# Antibody Fv design against a phosphopantetheine-binding protein

Target, a phosphopantetheine-binding protein from Betaproteobacteria: MNLLFSEEAASLASHIETSAYLAPGELVSTAPLFSAGIIDSMSLIELIAFTEKRFDIRVPAEDITLDNWDSLERILAYIARKRG

Starting Fv, numbered sequentially along each chain: VH: QVQLQESGPGLVKPSETLSLTCTVSGGSISSSNYDWGWIRQPPGKGLEWIGSISHSGNTVYNPSLKSRVTISVDTSKNQFSLKMNSMTAADTAVYYCARTLEPLIYDDGIFYLPNFGYWGQGTLVTVSS VL: QSALTQPPSVSGAPGQRVAISCTGSSANRGAANGGHWYQQLPRTAPKLLIYGSSKRHSGVPDRFSGSQSGTSASLVITGLQPEDEADYFCQSFYYSLRKLVFGTGTKVTVL

All structures and binding outcomes here are computational predictions, and none comes from an assay.

## Variant 1

Compared with the starting design, the binder carrying heavy-chain S56N and N58T and light-chain Y95Q shows a large loss of predicted affinity. Originally, both heavy-chain residues hydrogen-bond to target D40, and the tyrosine lies against target I45, I48 and I64. Polar glutamine may suit that hydrophobic patch poorly, but the variant cannot be placed reliably, so the cause is uncertain.

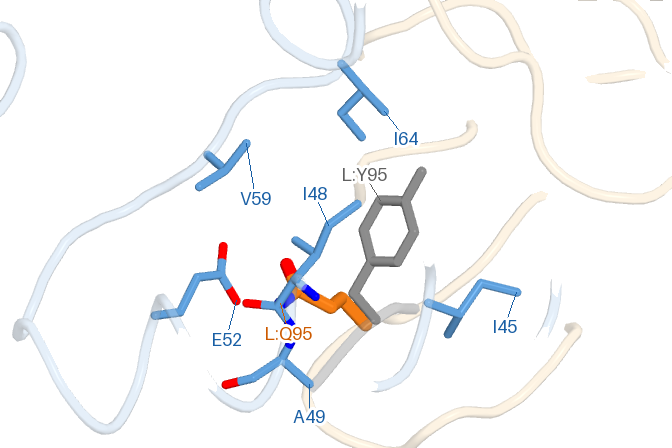
Light-chain Y95Q, overlaid on the earlier pose, with the old side chain gray, the new one orange and target residues including I45, I48 and I64 blue. In every panel, a dashed line is a polar contact in that particular model; a bond that most other predictions lack is treated as absent in the text.

## Variant 2

Set against the starting design, the heavy-chain D35R, L104V and I110N variant is predicted to bind far more weakly. Heavy-chain D35 hydrogen-bonds to target S41 and contacts M42, whereas the other two original residues only graze the target. A long, positive arginine plausibly disrupts that site, though there is no dependable pose to confirm it.

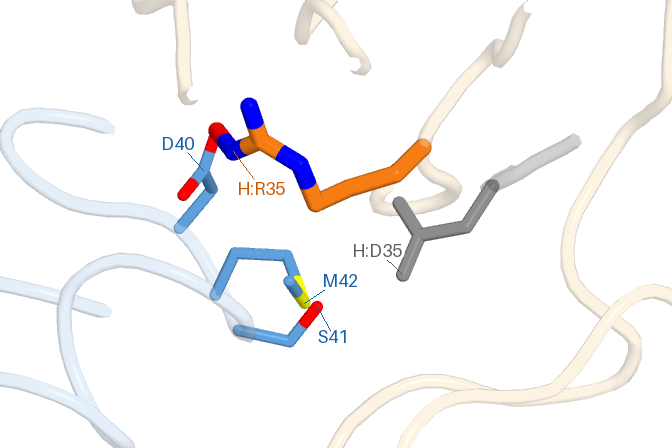
Heavy-chain D35R beside target D40, S41 and M42.

## Variant 3

The predicted interaction benefits from heavy-chain S56R. This CDR-H2 position trades serine's hydrogen bond to target D40 for bonds to the backbone of target G37 and I38. Arginine's reach probably lets it engage loop carbonyls that serine cannot. Nearby, heavy-chain S52, S54 and V60 gain packing contacts, while heavy-chain P114 loses its contact with target I45. The variant becomes the current lead.

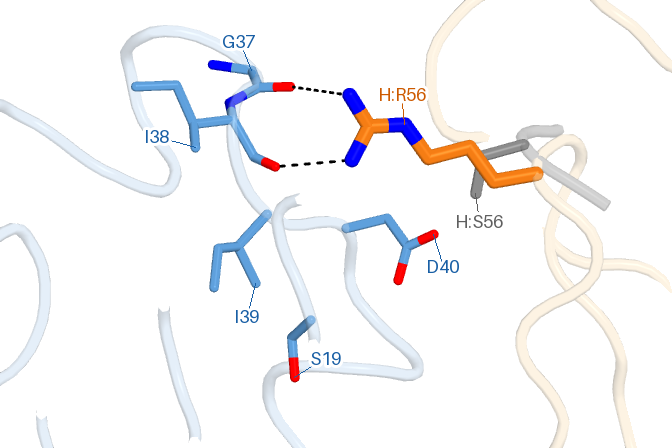
Heavy-chain S56R beside target G37, I38, I39 and D40.

## Variant 4

Compared with the current lead, the binder carrying heavy-chain N58A loses predicted affinity. The CDR-H2 asparagine hydrogen-bonds to target D40 and S43, while alanine merely brushes M42. Removing the amide likely leaves those polar target groups less well paired.

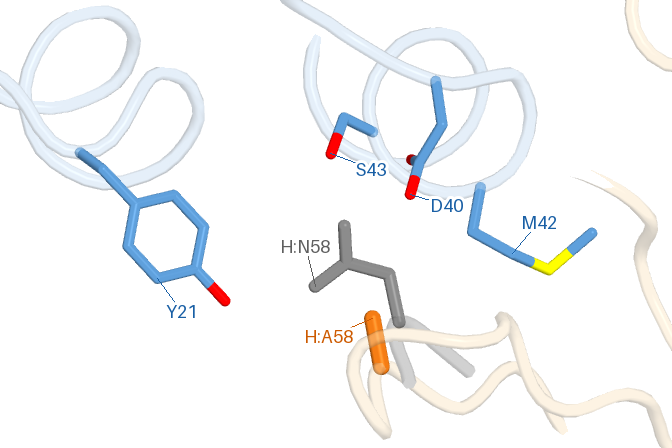
Heavy-chain N58A with target D40, M42 and S43.

## Variant 5

The heavy-chain S52F, S54Y and V60R variant is inferior to the current lead in modelled binding. Phenylalanine keeps the contact with target M42, and arginine adds salt bridges to target D40 and E46 and a hydrogen bond to S43. However, tyrosine loses serine's hydrogen bond to D40, and the pose shifts. The three larger side chains may together crowd CDR-H2, outweighing the new charge pairs.

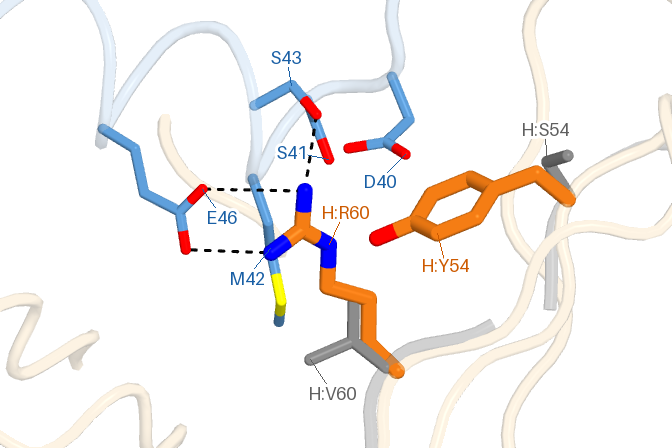
Heavy-chain V60R and S54Y near target D40, M42, S43 and E46, with the old binder overlaid on the new pose.

## Variant 6

The predicted interaction suffers with light-chain F93L. Both side chains reach target I45 from CDR-L3, but neighbouring light-chain Y95 loses its own contact with I45. The aromatic ring may support the surrounding packing better than the smaller leucine does.

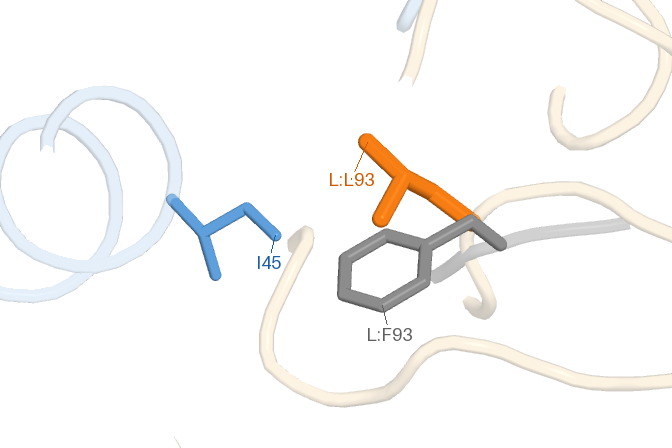
Light-chain F93L against target I45.

## Variant 7

Relative to the current lead, the binder carrying heavy-chain V60I and L113I and light-chain N33D gains predicted affinity. In CDR-L1, where asparagine has no consistent contact in the lead, aspartate forms a salt bridge with target R58, rests against P60 and A61, and hydrogen-bonds to the A61 backbone. Heavy-chain I60 keeps target M42 but loses I45, and heavy-chain I113 makes no lasting contact. The new charge pair is a plausible contributor, although no mutation is tested alone. All three are carried forward.

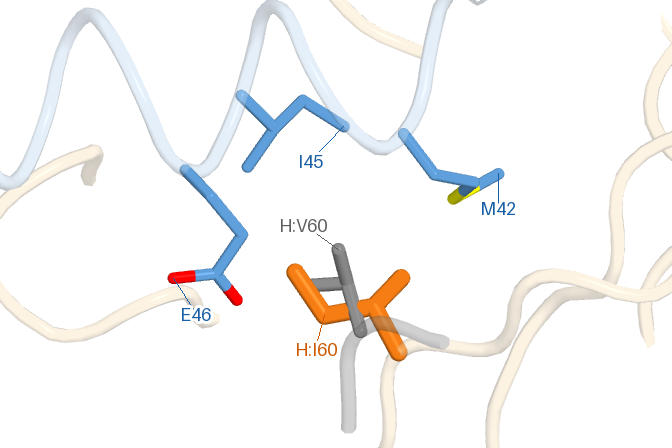
Heavy-chain V60I with target M42, I45 and E46.

## Variant 8

Against the current lead, the variant with heavy-chain L104I and light-chain D33S and R98N has weaker predicted binding. Serine retains the bond to the target A61 backbone but loses the salt bridge to R58, and asparagine gives up the salt bridge to target E46. The heavy-chain mutation removes only a glancing contact with target S41, so lost charge pairing seems the likelier cause.

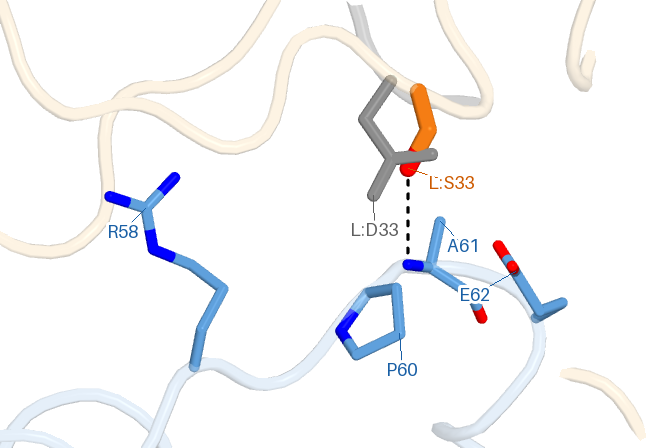
Light-chain D33S beside target R58, P60 and A61.

## Variant 9

With light-chain R98N alone, the modelled interaction suffers greatly. The CDR-L3 arginine lies along target E46 and A49 and forms a salt bridge with E46, which the short, neutral asparagine hardly reaches. Light-chain D33 also loses its bridge to target R58 and sits near the like-charged E62. This suggests that arginine helps position the light chain. The contacts do not explain why variant 8, which includes this mutation, fares less badly.

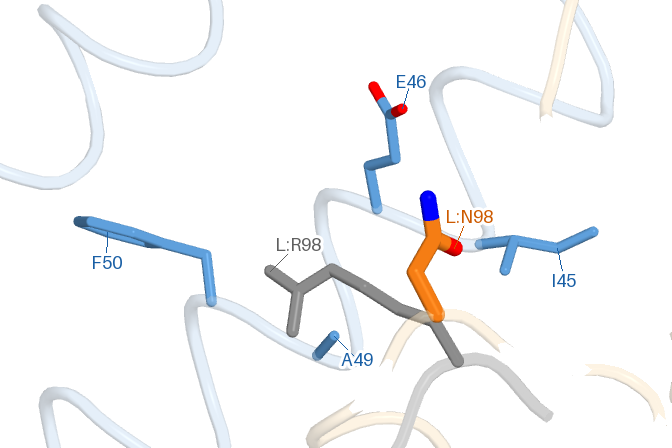
Light-chain R98N with target I45, E46 and A49.

## Variant 10

Compared with the current lead, the binder carrying light-chain G30R shows essentially no change in predicted affinity. Glycine only skims target R58, whereas arginine forms a salt bridge with target E52 and a hydrogen bond to the V59 backbone. It also brings positive charge up against R58, which loses its bridge to light-chain D33. Gains and costs appear to cancel, and the mutation is not kept.

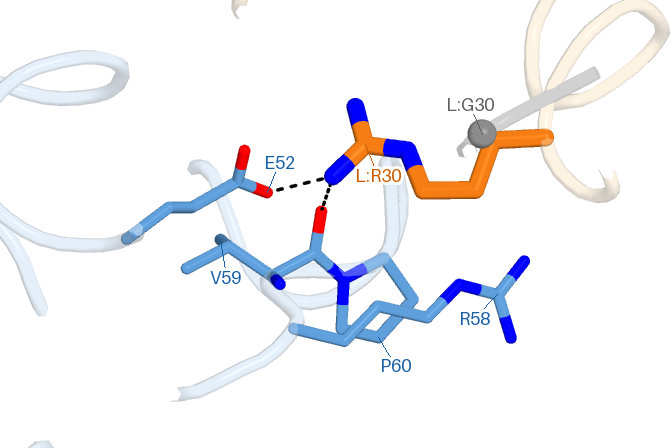
Light-chain G30R among target E52, R58 and V59.

## Variant 11

The heavy-chain G109V variant is far inferior to the current lead in computed binding. Glycine in CDR-H3 makes a backbone-to-backbone hydrogen bond with target L66. Valine loses it and stays only marginally in touch with T65 and L66. The bond probably requires a loop shape or close approach that a branched side chain hinders.

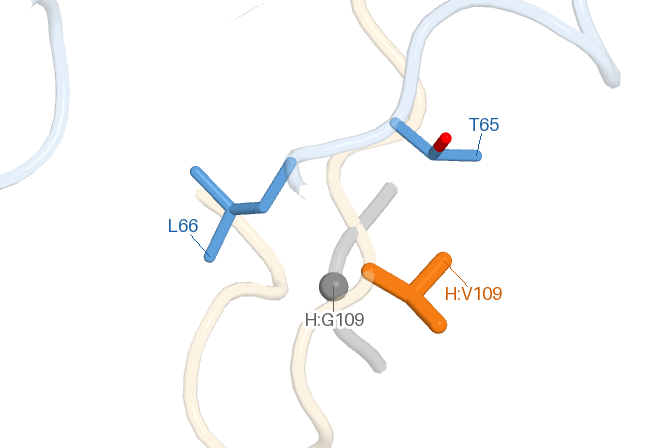
Heavy-chain G109V beside target T65 and L66.

## Variant 12

The predicted interaction benefits from heavy-chain Y106P. Neither the lead's tyrosine nor the proline holds a stable contact with the target, though heavy-chain L104 gains one with target D40. Proline may restrict CDR-H3 to a favourable shape, but direct contacts explain little here. This variant becomes the current lead.

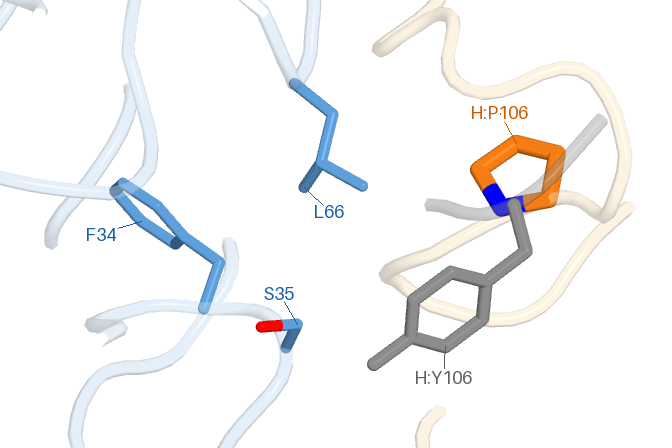
Heavy-chain Y106P with target F34, S35 and L66.

## Variant 13

Relative to the current lead, the binder carrying heavy-chain F111Y and light-chain D33E and R98Q shows a large drop in predicted affinity. Phenylalanine nestles among target F34, L44, I64, T65 and L66, and its backbone hydrogen-bonds to that of I64. Tyrosine retains only the packing against I64, perhaps because its hydroxyl fits this largely hydrophobic pocket poorly. Glutamate preserves the salt bridge to target R58, but glutamine loses the one to E46, so the cost may be shared.

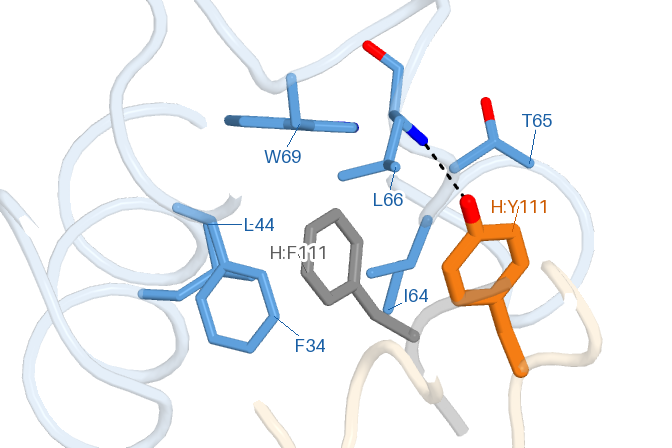
Heavy-chain F111Y among target F34, L44, I64 and L66.

## Variant 14

Set against the current lead, the heavy-chain N115T variant is predicted to bind less well. Neither side chain consistently meets the target, yet heavy-chain S54, L104 and I105 lose contacts with target M42, D40 and L66, respectively. The effect is presumably indirect, possibly through the shape of CDR-H3.

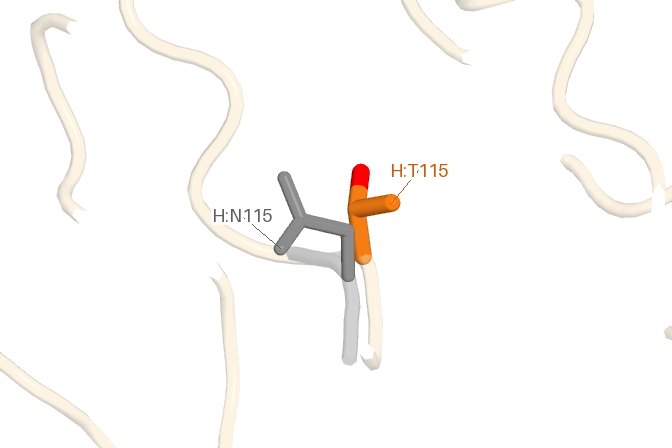
Heavy-chain N115T, with no target residue close enough to be drawn.

## Variant 15

With heavy-chain S52Y, S54A and N58T, the computed interaction suffers severely. Tyrosine makes fuller contact with target M42, and threonine keeps asparagine's hydrogen bond to target D40, but alanine cannot keep serine's. CDR-H3 also loses contacts with target D40, S41 and L66. As in variant 5, added bulk at heavy-chain position 52 accompanies a lost hydrogen bond at position 54, and either could be responsible.

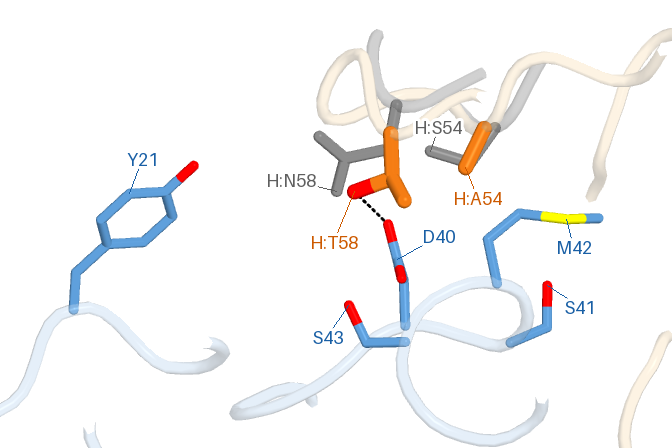
Heavy-chain N58T and S54A near target D40, S41, M42 and S43.

## Variant 16

Compared with the current lead, the binder carrying heavy-chain L104I and I105T and light-chain Y95T shows a large loss of predicted affinity. Heavy-chain T105 lets go of target F34, S35 and L66, while heavy-chain I104 trades target D40 and S41 for L66. Light-chain T95 keeps target I45 but exchanges I48 and I64 for E46 and A49. The pose shifts, and heavy-chain D35 loses its bond to target S41. The small, polar threonines probably cover the hydrophobic surfaces less well.

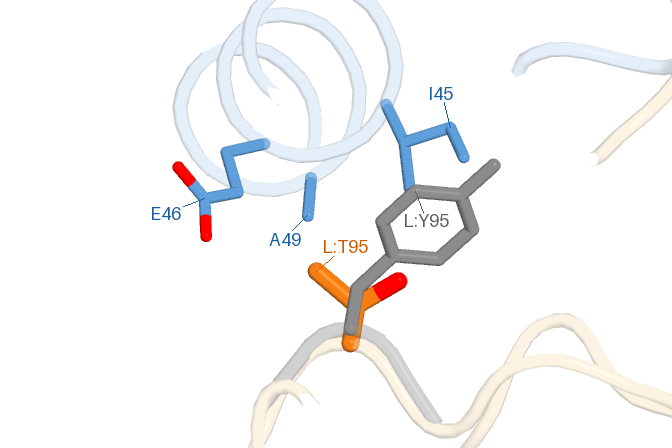
Light-chain Y95T near target I45, E46 and A49, with the old binder overlaid on the new pose.

## Final design

The best design is variant 12, which carries heavy-chain S56R, V60I, Y106P and L113I and light-chain N33D. It is predicted to bind far better than the starting design, and its interface is modelled with confidence.

Final sequence: VH: QVQLQESGPGLVKPSETLSLTCTVSGGSISSSNYDWGWIRQPPGKGLEWIGSISHRGNTIYNPSLKSRVTISVDTSKNQFSLKMNSMTAADTAVYYCARTLEPLIPDDGIFYIPNFGYWGQGTLVTVSS VL: QSALTQPPSVSGAPGQRVAISCTGSSANRGAADGGHWYQQLPRTAPKLLIYGSSKRHSGVPDRFSGSQSGTSASLVITGLQPEDEADYFCQSFYYSLRKLVFGTGTKVTVL

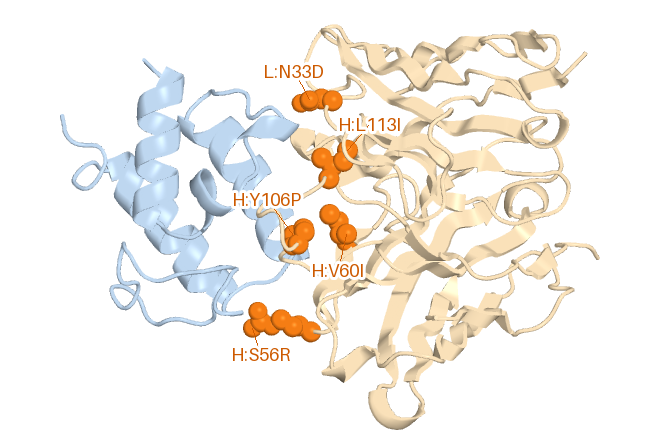
The final complex, with the target pale blue, the binder pale orange and the side chains that differ from the start shown as orange spheres.

## What this target wants from a binder

The predictions favor hydrophobic side chains over the target's nonpolar surfaces. Heavy-chain F111 sits among target F34, L44, I64 and L66, with heavy-chain L104 and I105 also covering F34. The aromatic light-chain F93 and Y95 cover target I45, and the tyrosine extends to I48 and I64.

Around target D40 and S41, they favor compact hydrogen-bonding residues at heavy-chain D35, S54 and N58, with a long arginine at position 56 reaching the target's loop backbone and an aliphatic residue at position 60 against target M42. On the light chain they favor complementary charges: R98 for target E46 and, less certainly, D33 for target R58. In CDR-H3, they prefer G109 at the backbone bond to target L66, along with P106 and N115, which seem to act indirectly.

The predictions argue against shortening heavy-chain N58 or light-chain F93 or R98, and against a branched residue at heavy-chain position 109. Bulk at heavy-chain positions 35, 52 and 54, and more polar replacements for heavy-chain I105, heavy-chain F111 or light-chain Y95, also look unfavourable, though these appear only in combined mutations. A new salt bridge brings no predicted gain in the variants where it comes with a shifted pose or the loss of an existing bridge.